User: The target is a Campylobacter WGR domain-containing protein, possibly just one domain: MVNTLIKNTRYYKIDLSSTLFNEYLVERVYGNSTYKAPTGKRSNYFNSLLEAKEFIFKLVKSKTKKGYVEIK

The starting binder is a nanobody, numbered sequentially: QVQLQESGGGLVQAGSSLRLACAATGSIDNIAVMGWYRQAPGKQRGMVAIISNVGSTNYADSVKGRFTISRDNAKNTVYLQMNSLKPEDTATYYCHAIVRLSSSSYYDFKPYWGQGTQVTVSS

This is the structural model for those sequences.
């Protein structure tokens, strides 16, 4: 499951996946599309899908308040 | 190559409404975001309103509740309905688009700008 947000040339990509041990991984990659490499990466692990999705929801809401919009 | 053409600007009295339009032509299949920025003399260009290819919107705090952005996908045109205009809204309004160039491992986005349309709000 992927959420992509942009603000002008800045991007924020959120990826949700499961691990081999029934954990859930939220990975975030962000940067400016005028450069070839991302500015940074972050990872968080969760024991439940609901916790991971709630974290993503709060993250999307926070970025939206900062002027980002979700794209497909 | 994307071309953006603005229309609908003008001189109006405070409290009036205007509707701006921006038509996109050219290689328009991959437009991810369209919207409006504005620049007044002596100020930096700032976001006013944007709308994404999934209908997600964002607005500057100064225009929330007064301005509404909408998109006509069939015409590849975005509109800015500007109500309750104030002298502080006086600016050149630029249409803006972000095009996704590639679906490779990193997002490859390119910005495009229109020529601008003047909006002047008198007291």
């Amino acid at each position: 499951m992927v959420n992509t947000l942009i603000k002008n040339t800045r991007y924020y990509k959120i990826d949700l996946s499961s691990t081999l041990f029934n954990e859930y991984l939220v990975e975030r990659v962000y940067g400016n599309s005028t450069y070839k490499a991302p500015t940074g990466k972050r990872s968080n692990y969760f024991n439940s899908l609901l916790e991971a999705k709630e974290f993503i929801f709060k993250l999307v809401k926070s970025k939206t308040k900062k002027g980002y919009v979700e794209i497909k | 190559q994307v071309q953006l053409q603005e229309s609908g600007g003008g001189l109006v009295q405070a409290g009036s409404s205007l509707r701006l339009a921006c038509a996109a032509t050219g290689s328009i299949d991959n437009i991810a975001v369209m919207g409006w920025y504005r620049q007044a003399p002596g100020k930096q260009r700032g976001m006013v309103a944007i709308i994404s290819n999934v209908g997600s919107t964002n607005y500057a705090d100064s225009v929330k509740g007064r301005f509404t952005i909408s998109r006509d996908n069939a015409k590849n045109t975005v509109y800015l309905q500007m109500n309750s205009l104030k002298p502080e809204d006086t600016a050149t309004y630029y249409c803006h688009a972000i095009v996704r160039l590639s679906s490779s491992s990193y997002y490859d986005f390119k910005p495009y700008w229109g020529q601008g349309t003047q909006v002047t709000v008198s007291s």

Where does it sit?

Reply: Its CDR2 loop lies along target residues Gly67 to Lys72, CDR1 touches target Ile6, Val69 and Ile71, and CDR3 reaches target Asn8, Tyr11 and Ser33. All structures and effects here come from comparing computed models, not from measurement. Each mutant edits the reference, the best binder so far.

User: Will serine 52 to arginine, with tyrosine 107 to histidine, let the binder engage the target more strongly?

Reply: No, far less strongly, by prediction. Ser52 lies against target Val69 and Ile71 and hydrogen-bonds to Glu70's backbone, while Tyr107 touches target Tyr11. The mutant has no reliable placement. Arginine may crowd the serine's niche, but neither edit is isolated.

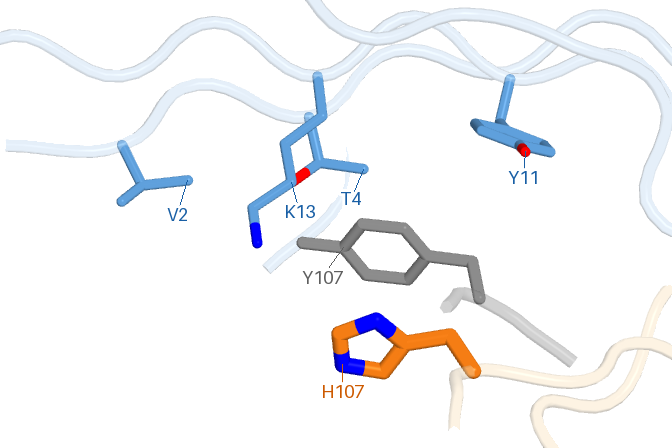
Tyrosine 107 to histidine, overlaid on the earlier pose, with the old side chain gray, the new orange, and target residues including Tyr11 and Lys13 blue. Throughout, dashed lines are the polar contacts of just the one model drawn; only those that persist from model to model count as bonds in the text.

User: Evaluate arginine 100 to leucine, tyrosine 107 to tryptophan and phenylalanine 109 to tyrosine together.

Reply: This mutant probably matches the reference. Trp107 spreads across target Thr4, Ile6, Tyr11, Lys13 and Ile71, but Tyr109 leaves target Ile6 and Ile71, and Leu100 loses arginine's bond to the target's Lys72 backbone. Gains and losses may cancel.

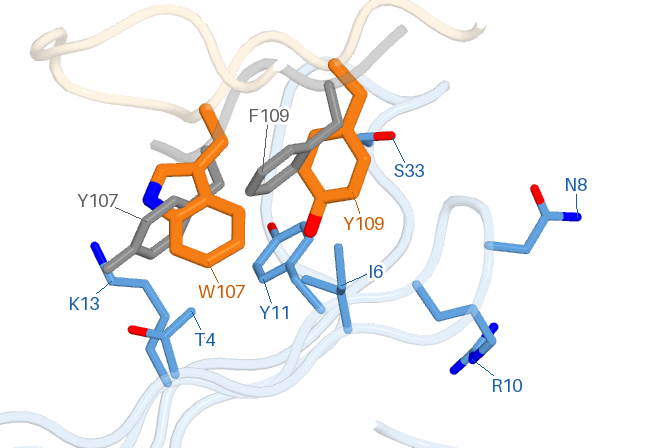
Phenylalanine 109 to tyrosine and tyrosine 107 to tryptophan, near target Ile6, Tyr11 and Ser33.

User: Does binding get worse or better with asparagine 58 to tryptophan?

Reply: Most likely neither. Position 58 still touches target Gly67 but gives up hydrogen bonds to the Thr64 and Tyr68 backbones. A new contact between binder Met47 and target Lys7 may compensate.

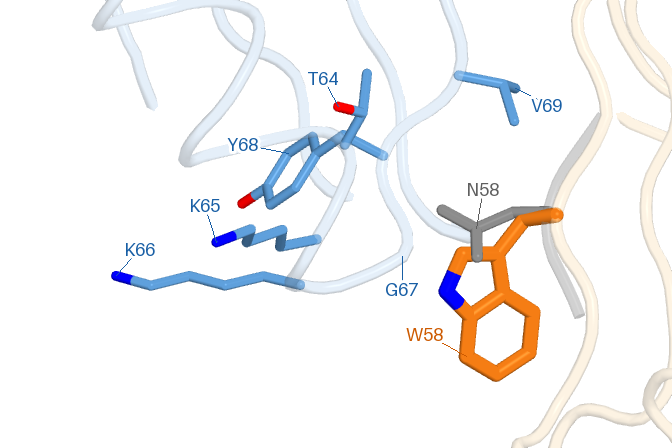
Asparagine 58 to tryptophan, near target Thr64, Gly67 and Tyr68.

User: Valine 54 to isoleucine: keep or toss?

Reply: Keep; predicted binding improves, making this the reference. Valine rests on target Ile71 and Lys72, and isoleucine also reaches Glu70. Its extra carbon plausibly covers more of this stretch.

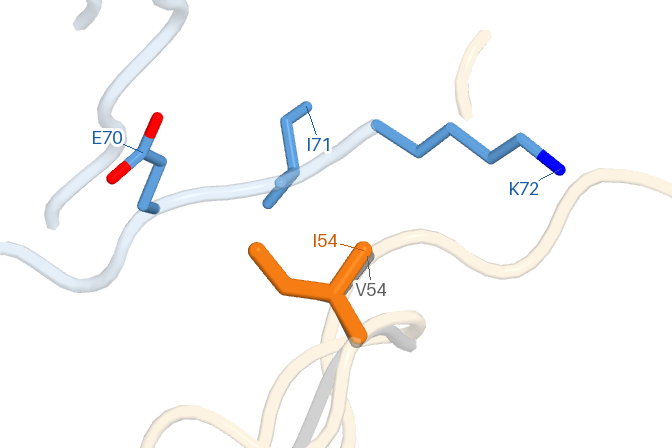
Valine 54 to isoleucine, beside target Glu70, Ile71 and Lys72.

User: Will tyrosine 107 to leucine strengthen engagement?

Reply: No, it should bind about as strongly. Tyr107 now touches target Tyr11 and Pro38, whereas leucine retains only Tyr11, so the ring seems dispensable.

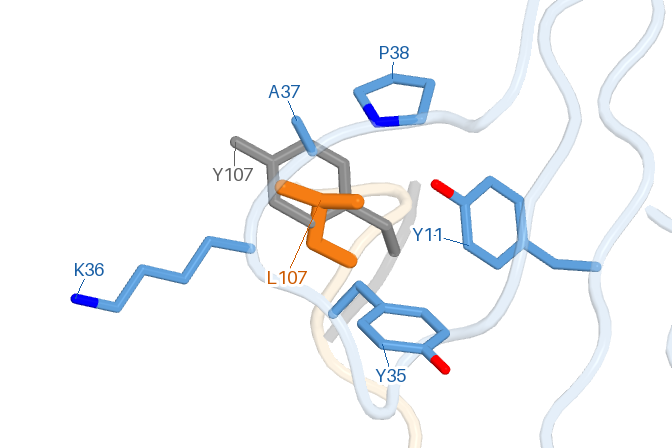
Tyrosine 107 to leucine, near target Tyr11 and Pro38.

User: Evaluate isoleucine 54 to threonine, arginine 100 to proline and tyrosine 107 to tryptophan together.

Reply: This mutant probably underperforms the reference. Thr54 trades packing on target Glu70 for a backbone hydrogen bond, Pro100 loses the bond to target Lys72, and Trp107 touches only target Tyr11. Binder Ile98 and Phe109 lose contacts too, perhaps because proline reshapes CDR3, though the blame cannot be divided.

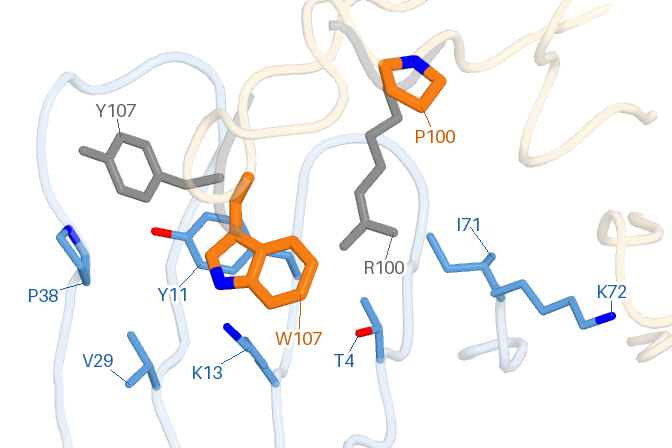
Tyrosine 107 to tryptophan and arginine 100 to proline, near target Tyr11, Ile71 and Lys72.

User: Is binding worse or better with serine 105 to aspartate?

Reply: Most likely neither. Both side chains lack a lasting target contact, so the added charge has no obvious partner.

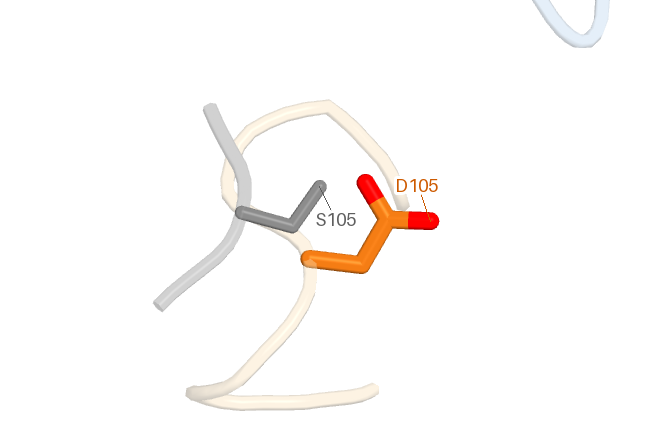
Serine 105 to aspartate, with no target residue close enough to draw.

User: Isoleucine 98 to serine: keep or toss?

Reply: Toss; predicted binding worsens. In CDR3, Ile98 sits against target Ile6 and Asn8, which serine only grazes, and binder His96 loses its hydrogen bond to Asn8. A small polar group presumably leaves this spot underfilled.

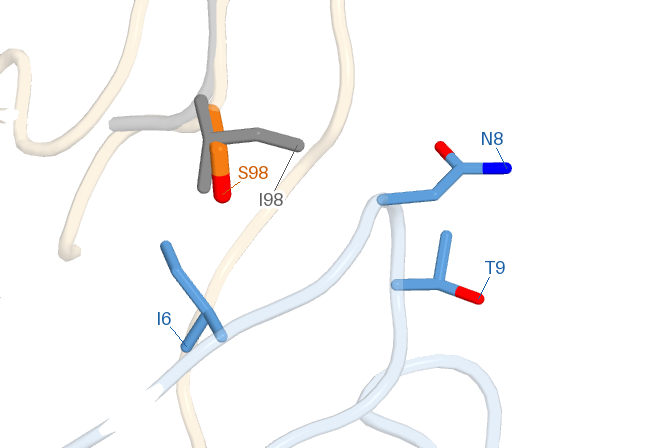
Isoleucine 98 to serine, near target Ile6, Asn8 and Thr9.

User: Will tyrosine 107 to alanine, with proline 111 to glutamate, strengthen engagement?

Reply: No, the prediction is about level. Ala107 drops target Pro38 but still meets Tyr11, and Glu111 touches target Thr9 as proline does. Both positions appear permissive.

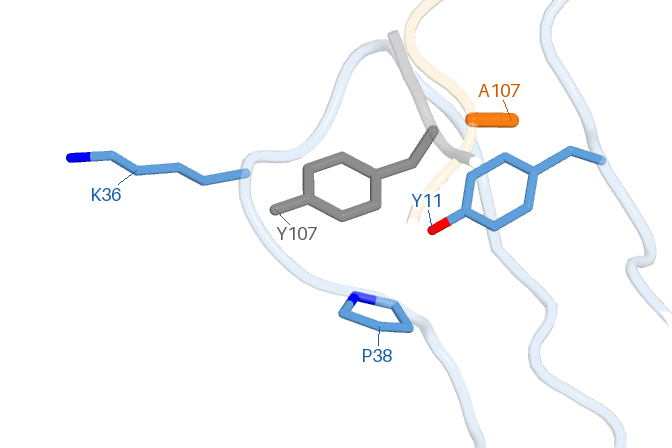
Tyrosine 107 to alanine, near target Tyr11 and Pro38.

User: Evaluate serine 52 to threonine, asparagine 58 to serine and phenylalanine 109 to tryptophan together.

Reply: This mutant probably falls far below the reference, with no dependable docking. The original Ser52 and Asn58 bond to target backbone, while Phe109 nestles among target Ile6, Tyr11, Ser33 and Ile71. Added bulk at 52 or 109 could clash, but the cause is unresolved.

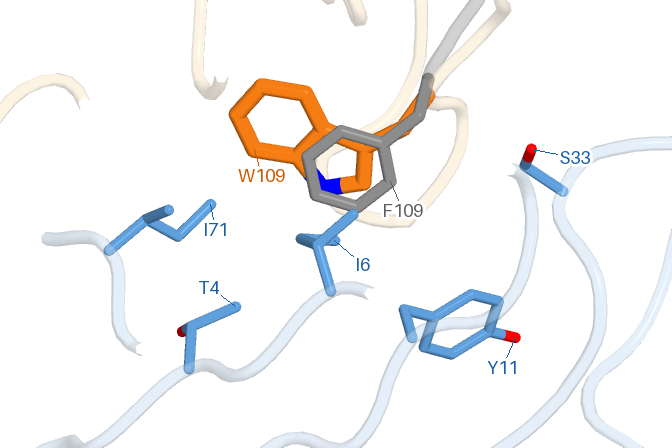
Phenylalanine 109 to tryptophan, near target Ile6, Tyr11, Ser33 and Ile71.

User: Is binding worse or better with valine 33 to glutamate, tyrosine 107 to arginine and phenylalanine 109 to tyrosine?

Reply: Much worse, most likely, and the pose becomes uncertain. Val33 rests on target Ile6 and Val69, a greasy surface ill suited to charge. Glutamate is my suspect, since position 107 accepts varied residues and Tyr109 appears in an earlier neutral mutant, but that is inference.

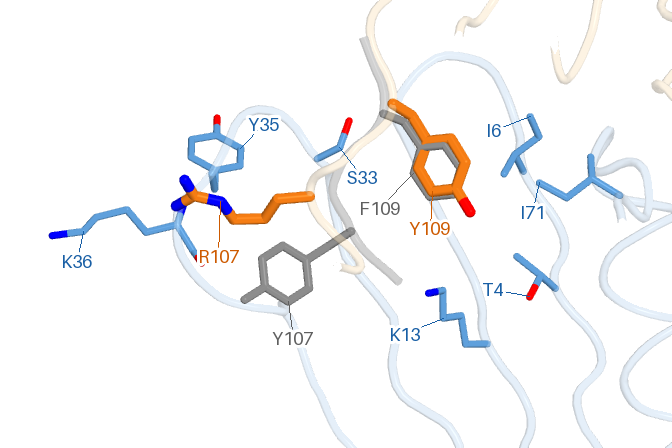
Phenylalanine 109 to tyrosine and tyrosine 107 to arginine, near target Ile6, Ser33 and Ile71.

User: Alanine 32 to phenylalanine: keep or toss?

Reply: Toss; modelled binding worsens. Alanine touches target Ile71 and the ring adds Ile6, but binder Asn53 loses Ile71 and Arg100 loses its bond to target Lys72. The bulk may displace these neighbors.

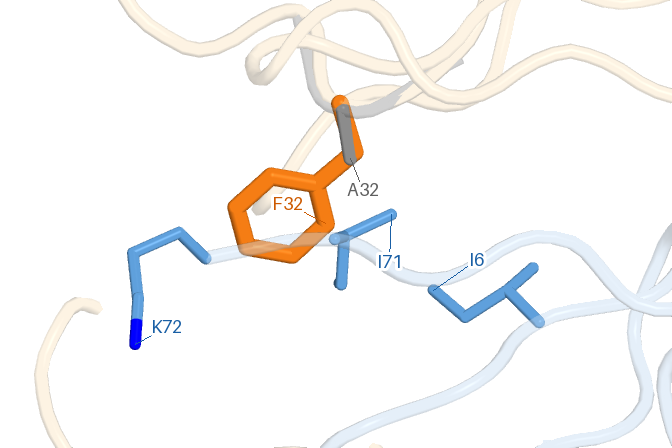
Alanine 32 to phenylalanine, near target Ile6, Ile71 and Lys72.

User: Will proline 111 to asparagine strengthen engagement?

Reply: No, it should bind about as strongly. Proline's contact with target Thr9 gives way to light brushes with Asn8, Thr9 and Ser33. Binder His96 and Phe109 each lose a hydrogen bond, so the contacts don't explain the tie.

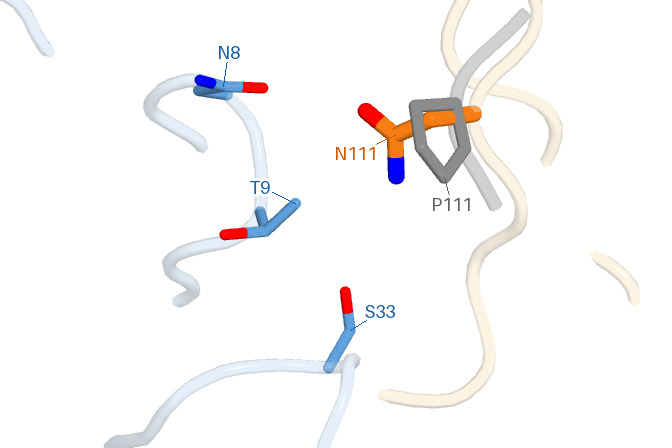
Proline 111 to asparagine, near target Asn8, Thr9 and Ser33.

User: Evaluate serine 56 to aspartate with tyrosine 106 to leucine.

Reply: This mutant probably outperforms the reference, and replaces it. Ser56 by now only skims target Val69 and Glu70, whereas aspartate settles against Val69 and bonds to Glu70's backbone. Leu106 keeps target Lys13 but loses Val29. The contacts point toward Asp56 without isolating it.

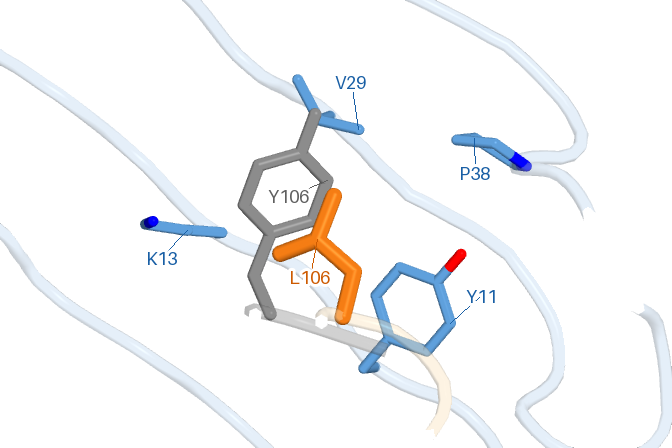
Tyrosine 106 to leucine, near target Lys13 and Val29.

User: Is binding worse or better with asparagine 53 to aspartate, serine 105 to aspartate and leucine 106 to tyrosine?

Reply: Better, most likely, so all three carry forward. Asp53 preserves asparagine's contact with target Ile71 and bond to Lys72's backbone, and now also lies against that lysine, whose positive charge may suit it. Asp105 makes no lasting contact, and Tyr106 touches target Lys13 as leucine does. Asp53 is a plausible but unproven source of the gain.

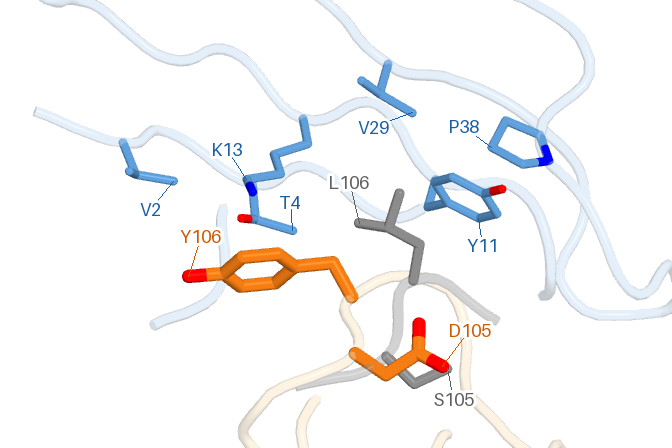
Leucine 106 to tyrosine and serine 105 to aspartate, with target Tyr11, Lys13 and Val29.

User: Aspartate 53 to glutamate with isoleucine 54 to valine: keep or toss?

Reply: Toss; predicted binding worsens greatly. Glu53 holds target Lys72 but loses Ile71, and Val54 loses target Glu70. Binder Ser52 and Arg100 also shed contacts, and Asp56 sits near the like charge of Glu70. Side-chain length seems to matter here, beyond charge alone.

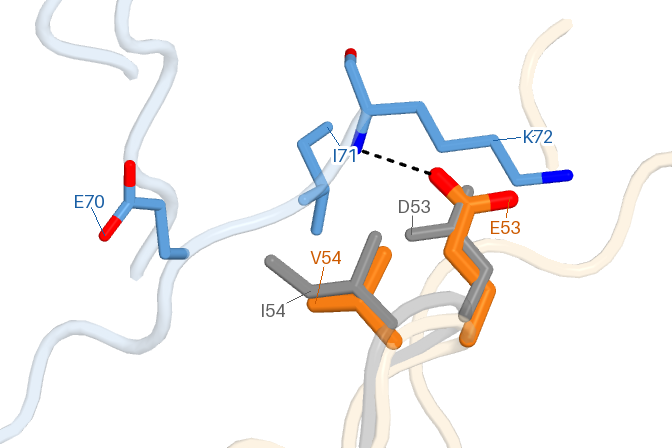
Isoleucine 54 to valine and aspartate 53 to glutamate, beside target Glu70, Ile71 and Lys72.

User: Will alanine 32 to leucine, isoleucine 98 to glycine and phenylalanine 109 to glutamine strengthen engagement?

Reply: No, predicted binding is far weaker, with no trustworthy pose. The original residues together cover target Ile6 and Ile71. Stripping hydrophobic side chains from 98 and 109 while enlarging 32 probably spoils that fit.

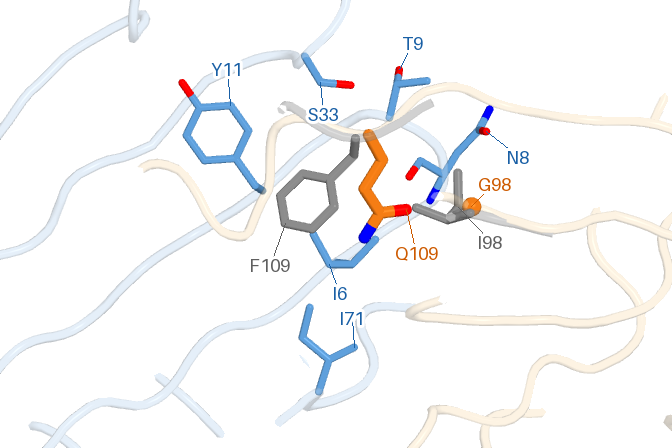
Phenylalanine 109 to glutamine and isoleucine 98 to glycine, overlaid on the earlier pose near target Ile6, Asn8 and Ile71.

User: Which design comes out best?

Reply: The one carrying Asp53, Ile54, Asp56 and Asp105: QVQLQESGGGLVQAGSSLRLACAATGSIDNIAVMGWYRQAPGKQRGMVAIISDIGDTNYADSVKGRFTISRDNAKNTVYLQMNSLKPEDTATYYCHAIVRLSSSDYYDFKPYWGQGTQVTVSS

It is predicted to bind far better than the start, with moderate confidence in its interface.

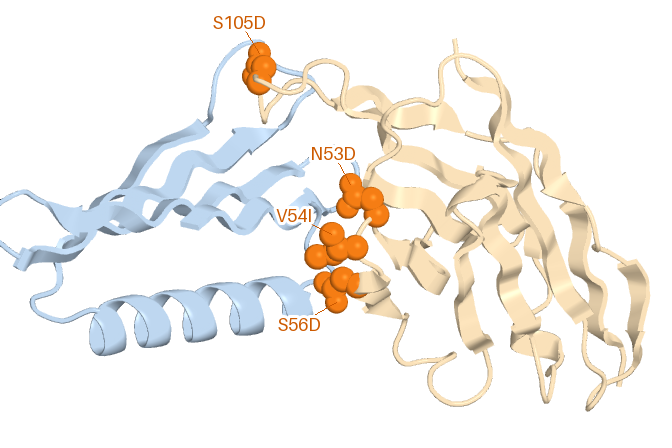
The final complex, target pale blue and binder pale orange, with side chains differing from the start as orange spheres.

User: What does this target want from a binder?

Reply: The predictions favor a close CDR2 fit along target Val69 to Lys72: isoleucine at binder position 54 and, judging from combined edits, small Ser52 and short aspartates at 53 and 56, bonding to target backbone. They also favor hydrophobic cover over target Ile6, Val69 and Ile71, from binder Ile98, a compact Ala32, and probably Val33 and Phe109. Binder positions 105, 107 and 111 look tolerant, and 58 accepts tryptophan.

They disfavor a bulky ring at 32 and a small polar residue at 98. Less certainly, since these edits come in groups, they argue against enlarging 52, lengthening 53, charging 33 or placing proline at 100.